# A minibinder against a DUF4145 domain-containing protein

The target is a DUF4145 domain-containing protein from Pseudomonadota, and the sequence used here may be a single domain of it. The site combines an exposed strand, its flanking loops and an adjacent helical surface. The binder has 82 residues.

Target sequence: MLLDIPGKTHFDACIHLREASALYFADPGAAMNCARAAIEVVVTDLGVKRFSVVNGKRKPTNLHQRILALTTKYKEVVDLLLAIKCLGNAGSHDGKTPDSGDLRVTFNLLEHVLSEIYEAKPTTVNVIAKKVNKKKGPLK

Starting binder: GIVVEVDADGIVTVTVDPEDGEDLDNPYKFTIESARRILKKAGLDPDAEIVNILYMDDGPVVLFLDQGKPEDYPRVVIQKKN

Predicted complex (target, then binder):
């Protein structure tokens, strides 16, 4: 496995990421498409619905807007997800093929995104805030 | 009461009373017309061109307004009070 996948990562995203790792050296474009598919699963797992309804008909939503909707709750990872999506677009139909450097950046970004979303973190920031609130109150 | 906040990126957040936010997670009940009524109550333009509404589990909804490319679309977030 070419990236650390946290144990709480959604199962279908894990499948896509294992496929991306298997393609990493043989077909970087296909690996990027698998990474994009994993992000689609993660965005849905974070609660962004895949469609809207207009005049009684389902209207699909695009990945870019779905990532932007995460600014409501997951602002820290939005820029990382947009970057991965943009790198993945190069592997689809924009007329340029992603290289191994693009794929390496994508995997590094994915590790950070997955860690932020799925790793159980010590609440270090919360612990610091609790100590400040208990011992001193407002600093001014 | 309706609370309107604007963040550093220019994203407008409209917070409504729970009764007005009851159907935010239901695309079949919370429609473009529902969003326009809330925009009007918030003192925003109810006739803005809404190109998309994205729905999230447990709310909120995110409105995308027609003022550019999808990457540049202004966003209005409608959420209910805790």
């Amino acid at each position: 496995m070419l990236l650390d996948i946290p144990g709480k990562t959604h199962f279908d995203a894990c499948i896509h990421l294992r496929e991306a790792s298997a393609l990493y050296f043989a077909d970087p474009g296909a690996a990027m498409n698998c990474a994009r598919a994993a992000i689609e699963v993660v965005v849905t797992d974070l609660g962004v619905k895949r469609f809207s309804v207009v005049n009684g008909k389902r209207k699909p939503t695009n990945l870019h807007q779905r990532i932007l909707a995460l600014t409501t709750k997951y602002k820290e990872v939005v820029d990382l997800l947009l970057a991965i999506k943009c790198l993945g677009n190069a592997g689809s139909h924009d007329g340029k093929t992603p290289d191994s450097g693009d794929l390496r950046v994508t995997f590094n970004l994915l590790e950070h995104v997955l860690s932020e979303i799925y790793e159980a973190k010590p609440t270090t920031v919360n612990v610091i805030a609790k100590k400040v609130n208990k011992k001193k109150g407002p600093l001014k | 009461g309706i609370v309107v906040e604007v963040d550093a990126d220019g994203i407008v957040t409209v917070t409504v009373d729970p009764e007005d936010g009851e159907d935010l997670d239901n695309p079949y009940k919370f429609t473009i017309e529902s969003a326009r009524r809330i925009l009007k109550k918030a003192g925003l333009d109810p006739d803005a061109e809404i190109v998309n509404i994205l729905y999230m589990d447990d709310g909120p909804v995110v409105l995308f307004l027609d003022q550019g490319k999808p990457e540049d679309y202004p966003r209005v977030v409608i959420q209910k009070k805790n």

All structures and effects described here come from computation, and none from experiment. Each design is made from the current lead, initially the starting binder, and is compared with it.

## The binder's N-terminus and loops

The first design carries G1S, at a terminal residue with no stable contact to the target. The substitution is predicted to be tolerated, with little change in rank. Serine makes no lasting contact either, which probably explains the indifference, and the starting binder remains the lead.

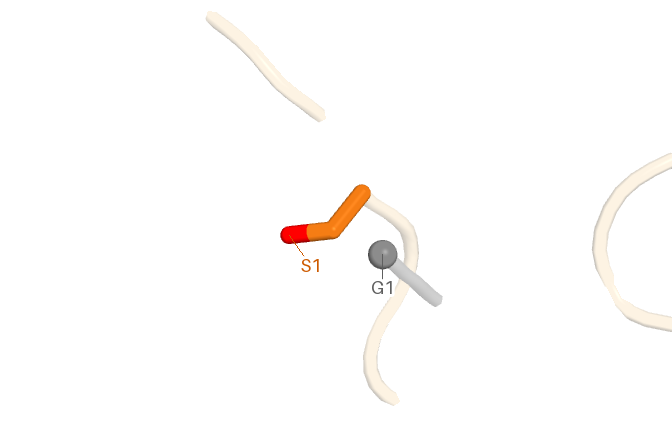
G1S, with no target residue near enough to draw; close-ups show the old side chain in gray, the new one in orange and target residues in blue. Each close-up shows one of several predicted models, with close polar atoms joined by dashes; the text goes by what most predictions agree on, which may be fewer bonds.

N26D and P27E change a loop in which N26 has no steady contact and P27 rests against target K49, F51 and V53. This design ranks lower. D26 stays out of contact, while E27 forms salt bridges with target K49 and R58. Binder D57 loses its own salt bridge to K49, and binder L54 loses target R66 and A69. The new charge pairs may be poor compensation for proline's nonpolar contact, though the two substitutions cannot be separated.

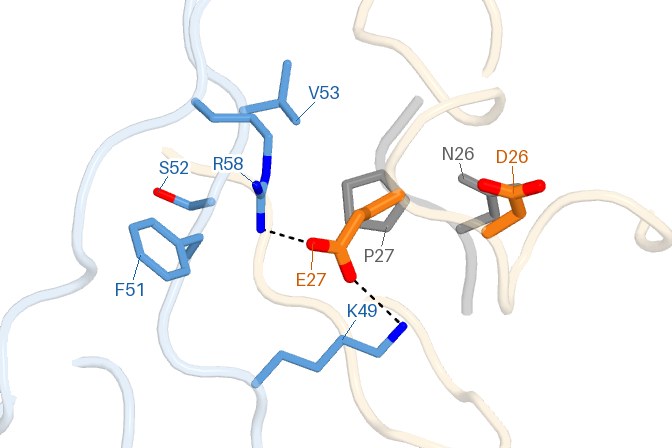
N26D and P27E near target K49, F51, S52, V53 and R58.

D9N removes the charge from a loop residue that forms a salt bridge with target K75. The rank is essentially unchanged. N9 has no stable contact, so the bridge appears dispensable, as is common when water competes for exposed charges.

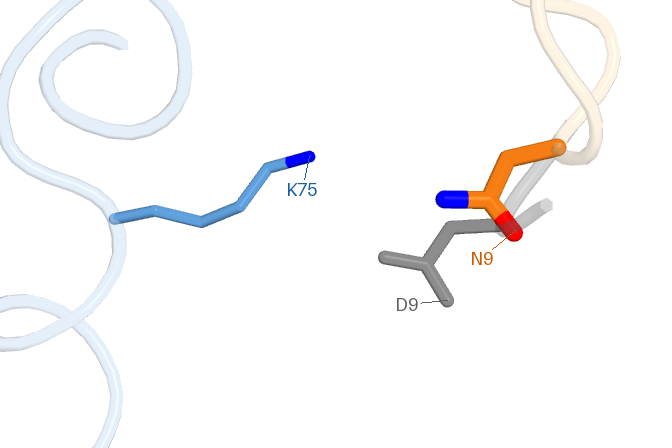
D9N beside target K75.

## The binder's sheet and the neighbouring loop

The next design combines M56Q in strand 3 with R75W in strand 5. In the lead, M56 lies against target T72, and binder R75 against target L68. The pair is predicted to be severely damaging. Q56 touches target V48 and hydrogen-bonds to T72, and binder D57 and G59 gain backbone hydrogen bonds with target K73, but W75 finds no steady partner. A polar group at 56, the lost L68 contact or both could be responsible.

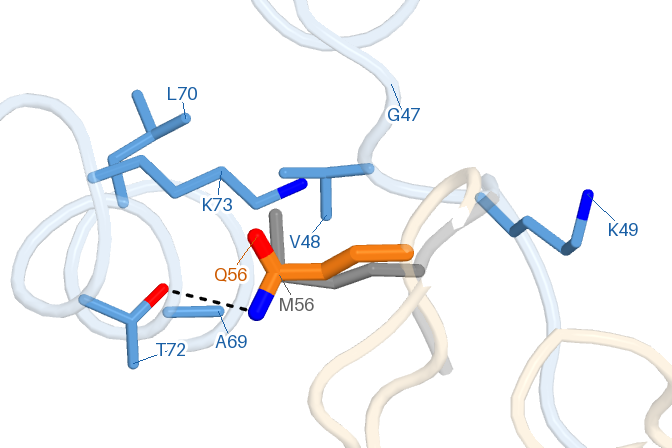
M56Q among target G47, V48, K49, A69, L70, T72 and K73.

M56K changes only the methionine that meets target T72. It ranks far lower, and the complex cannot be modelled with confidence, so there are no reliable new contacts to describe. Lysine is similar to methionine in length but ends in a charge, which suggests that this position needs a nonpolar side chain.

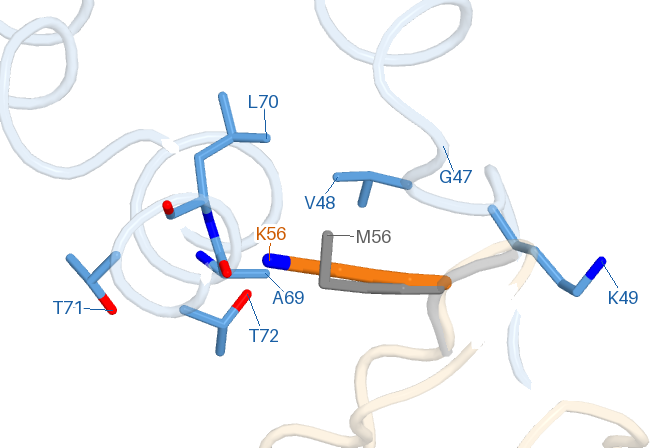
M56K, overlaid on the earlier design's pose, with target G47, V48, K49 and A69 to T72.

Y28V shortens a loop residue that leans on target V53 and hydrogen-bonds to target R58. The substitution is predicted to be damaging. V28 makes no stable contact, and binder P27 loses target K49 and V53. Strand 3 gains contacts, including a backbone hydrogen bond between binder I53 and target V53, but these apparently do not make up for the reach of the tyrosine.

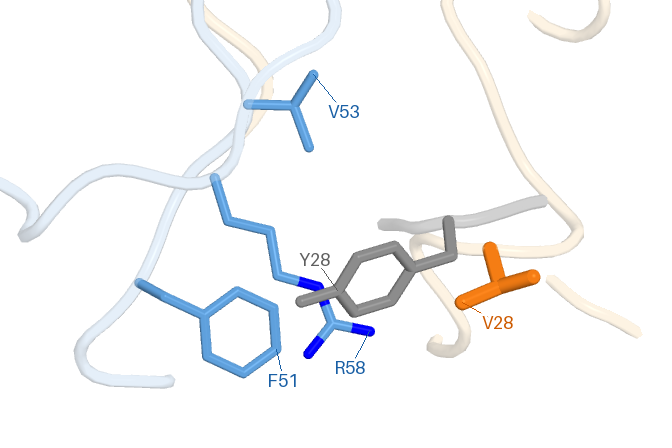
Y28V near target F51, V53 and R58.

P27A alters only the proline that contacts target K49, F51 and V53. The design ranks below the lead. Alanine merely grazes V53, while binder L54 loses target R66 and binder Y55 loses target S52. Proline probably supplies both a nonpolar surface and a rigid loop conformation that alanine cannot match.

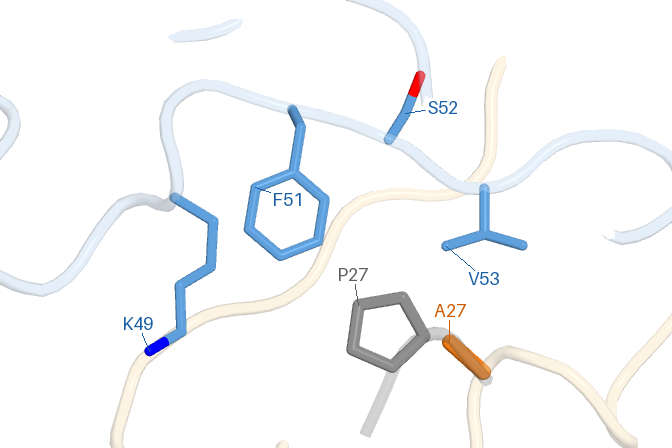
P27A facing target K49, F51, S52 and V53.

F64Y adds a hydroxyl to a strand 4 ring that sits against target Q65 and L68. The prediction is that this is damaging. Y64 still touches Q65 and hydrogen-bonds to its backbone, but leaves L68, whose backbone gains a hydrogen bond from binder R75. The longer, more polar side chain may fit this helical surface less well despite the added bonds.

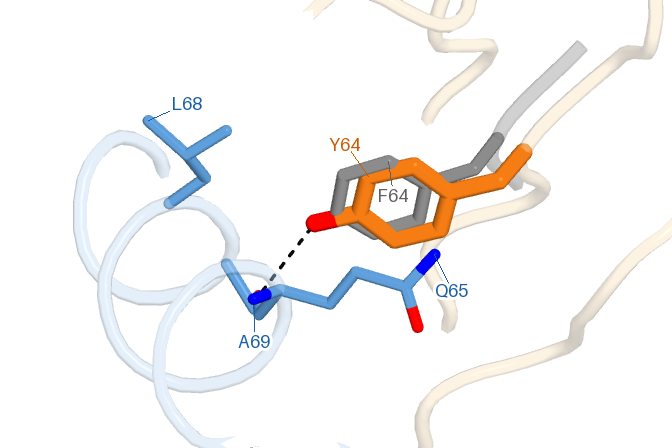
F64Y against target Q65, L68 and A69.

## Strands 3 and 4 and their surroundings

P60A replaces a strand 4 proline that touches target T72. It is predicted to be advantageous, and this design becomes the current lead. A60 itself has no steady contact. Elsewhere, binder I11 gains target T71 and binder I32 gains target V54 and N55, while binder P27 loses K49 and binder L54 loses A69. The benefit seems indirect: proline restricts the backbone and lacks an amide hydrogen, so removing it may let the sheet settle differently against the target.

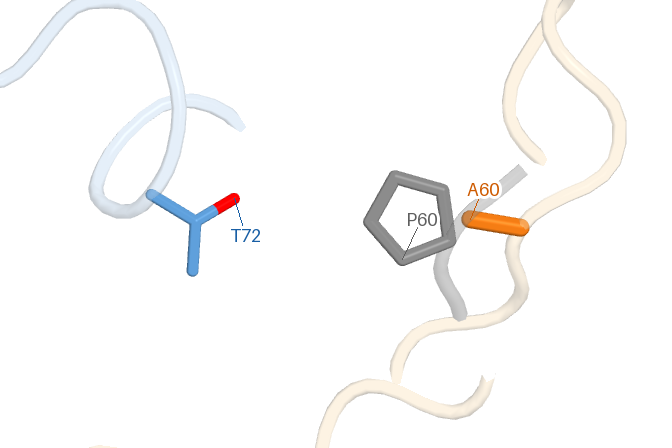
P60A beside target T72.

I32K and L54V are added together. Binder I32, in helix 2, touches target V54 and N55 and has a backbone hydrogen bond with the latter, while binder L54 contacts target T61, Q65 and R66. The design ranks higher and takes over as lead, carrying P60A with it.

K32 makes no stable contact, and the binder's new V54 nestles against target Q65 and A69. Binder N52 moves against Q65 while losing hydrogen bonds to target S52 and P60, and binder I53 loses its backbone bond to S52. Binder P27 gains contact with S52, and binder R75 bonds to the backbone of target L68. Valine favors strands and lysine suits an exposed helix, so either substitution could account for the gain.

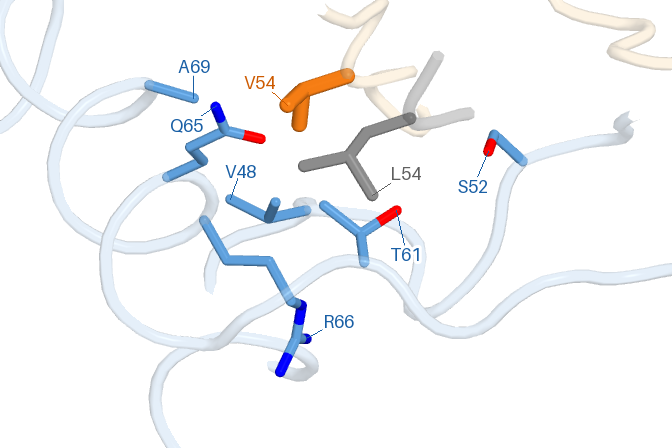
L54V among target V48, S52, T61, Q65, R66 and A69.

D57W replaces a loop aspartate that touches target G47, shares a backbone hydrogen bond with it and forms a salt bridge with target K49. The result ranks lower. W57 keeps both interactions with G47 and lies along K49, and binder D25 gains a backbone hydrogen bond with that lysine. Charge pairing is lost, however, so a small acid appears to suit this spot better than a bulky ring.

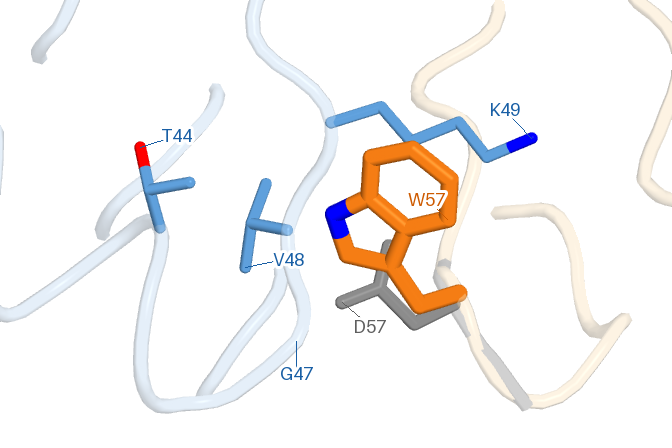
D57W near target T44, G47, V48 and K49.

Y55F removes the hydroxyl from a strand 3 residue that pairs its backbone with target K49 and rests against K49 and S52. This is predicted to be damaging. F55 keeps those contacts and binder I11 gains target T72, but binder P27 loses target S52 and binder V54 loses target Q65. The contacts at position 55 do not explain the drop, which may reflect a small shift in how the binder sits.

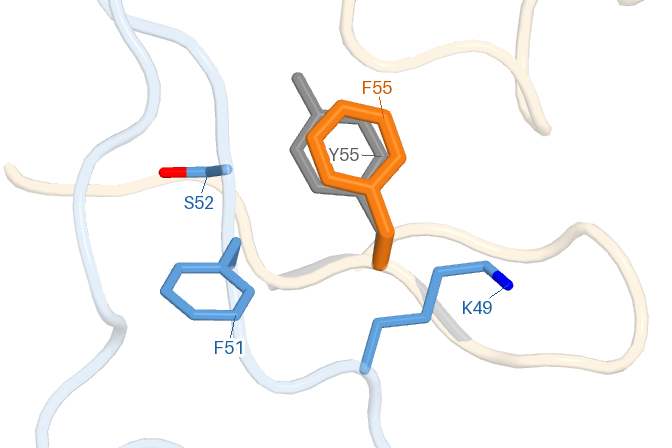
Y55F with target K49, F51 and S52.

Another design couples Y55F, at the tyrosine beside target K49 and S52, with E71D, at a loop residue that only brushes target H64. It too ranks below the lead. F55 preserves the tyrosine's contacts, D71 remains marginal, and binder V54 again loses target Q65. Y55F alone could account for the outcome, so little can be said about E71D.

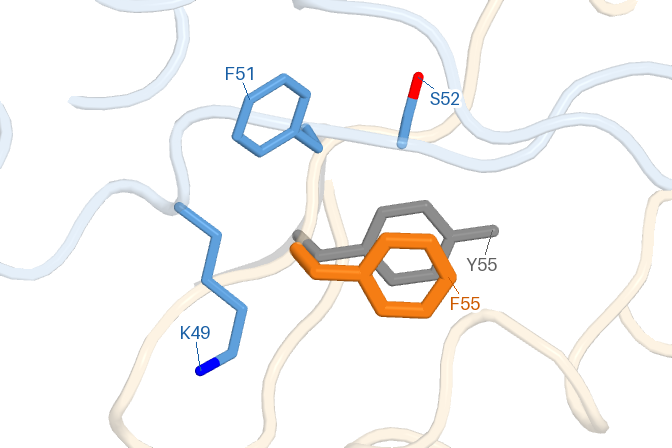
Y55F, from the design that includes E71D, beside target K49, F51 and S52.

## Helix 2, the sheet and the interface rim

E33A changes a helix 2 residue that has no stable contact with the target. The substitution is predicted to be tolerated, leaving the lead in place. A33 is also out of contact, and both residues are comfortable in a helix, so the neutral result is plausible.

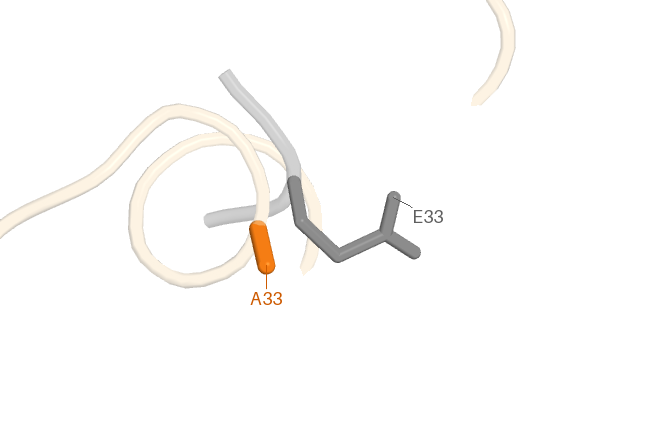
E33A, with no target residue close enough to be drawn.

Y55F is next combined with F64L. In the lead, Y55 meets target K49 and S52, and F64 meets target Q65 and L68. The design ranks about level with the lead. F55 keeps its contacts, while L64 touches only Q65. Binder Y73 picks up L68, and binder R75 exchanges its hydrogen bond to target T71 for a packing contact. Binder V54 stays on Q65 this time, so leucine at 64 may allow an adjustment that offsets Y55F.

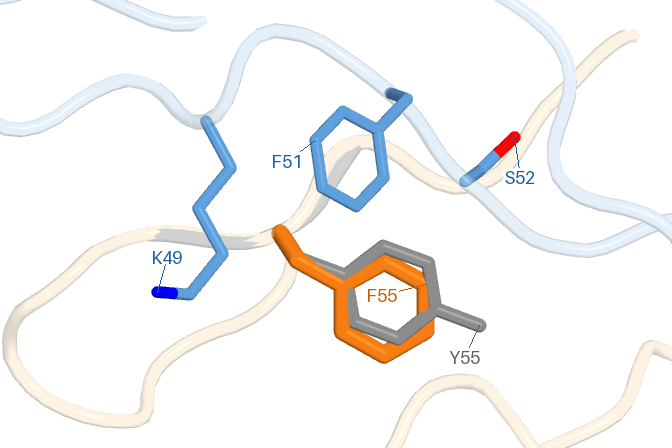
Y55F, from the design that includes F64L, near target K49, F51 and S52.

F64L and P70E change the ring against target Q65 and L68 and a loop proline with no steady contact. The pair is predicted to be tolerated, with no clear gain. L64 again touches only Q65, and E70 stays out of contact. Binder E71 engages target H64 and binder V77 gains target T72, while binder R75 loses its hydrogen bond to L68. Since leucine also gives up L68, the cost of F64Y more likely comes from tyrosine's polarity or length than from that loss alone.

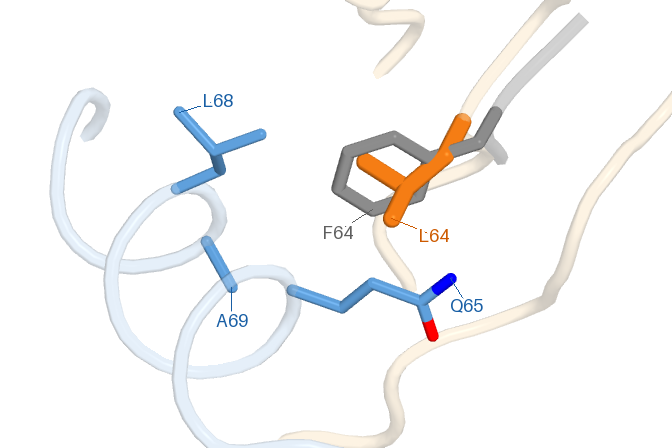
F64L facing target Q65, L68 and A69.

P27A and Y55F together alter the proline now touching target S52 and V53 and the tyrosine against target K49 and S52. The design ranks far lower. A27 contacts only target F51, F55 extends its contacts to F51 and V53, and binder V54 loses target Q65. Each substitution is unfavorable alone, and because both face the same target strand, their costs may compound.

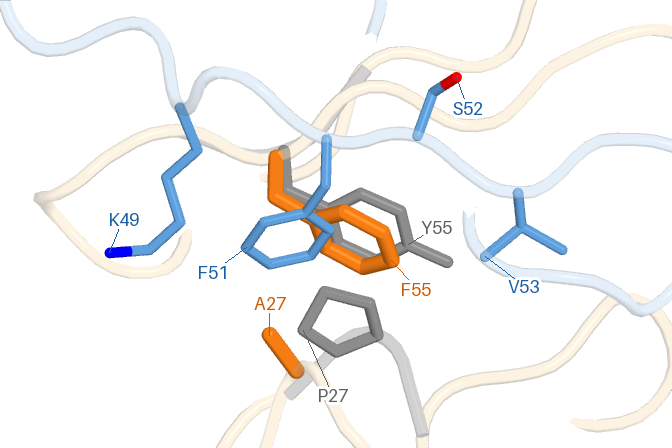
Y55F and P27A along target K49, F51, S52 and V53.

K32V and M56N replace a lysine without stable contacts and the methionine that, in the current lead, rests against target V48. The combination is predicted to be strongly damaging. V32 stays out of contact, and N56 only skims target G47, V48, A69 and T72. Binder D7 gains a salt bridge with target K75 and hydrogen bonds to target S52 return, but binder N52 loses its packing against Q65 and binder R75 its bond to L68. The short, polar asparagine is the likelier cause given the other variants at 56, although K32V may contribute.

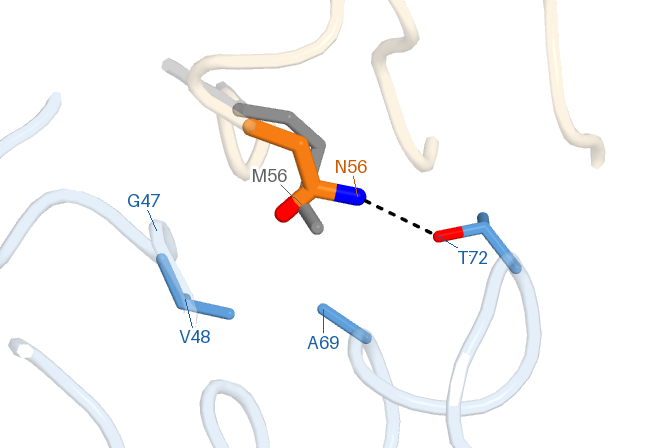
M56N among target G47, V48, A69 and T72.

D9E lengthens the acid that pairs with target K75. The rank hardly moves, and the lead is retained. E9 keeps the salt bridge, and binder E71 gains a backbone hydrogen bond with target H64. Together with D9N, this suggests that the position is permissive.

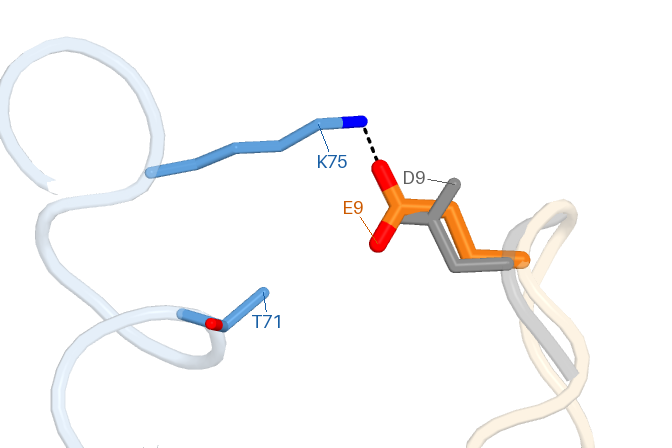
D9E near target T71 and K75.

## The whole interface

The best design carries I32K, L54V and P60A. It ranks far higher than the starting binder, and its interface is predicted with confidence.

Final binder: GIVVEVDADGIVTVTVDPEDGEDLDNPYKFTKESARRILKKAGLDPDAEIVNIVYMDDGAVVLFLDQGKPEDYPRVVIQKKN

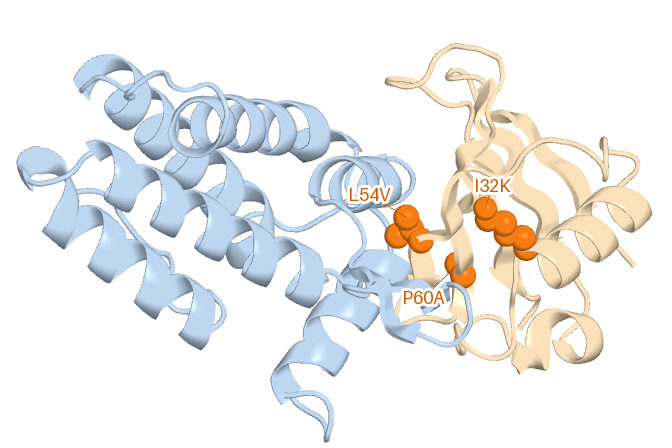
The final complex, with the target in pale blue, the binder in pale orange and side chains that differ from the start as orange spheres.

The predictions favor a binder whose strand 3 and following loop pair their backbone with target K49 and G47. Along that stretch, they favor tyrosine at binder 55, methionine at 56 against target V48, and a small acid at 57 to meet target K49. Proline at binder 27 and tyrosine at 28 cover the target strand around V53.

Against the target's helical surface, the favored design places binder V54, V62 and F64 on Q65, L68 and A69, with binder N52 and R75 supplying hydrogen bonds. Leucine at 64 is tolerated in the combinations tried. Alanine is preferred to proline at 60, while valine at 54 and lysine at 32 are supported only as a pair. Positions 1, 9 and 33 accept the substitutions tested.

The predictions argue most strongly against polar or charged residues at 56. They also disfavor replacing P27, shortening Y28, putting tryptophan at 57, adding a hydroxyl at 64 and, in most contexts, removing the one at 55. On this target, extra hydrogen bonds or salt bridges do not appear to compensate for a poorer nonpolar fit.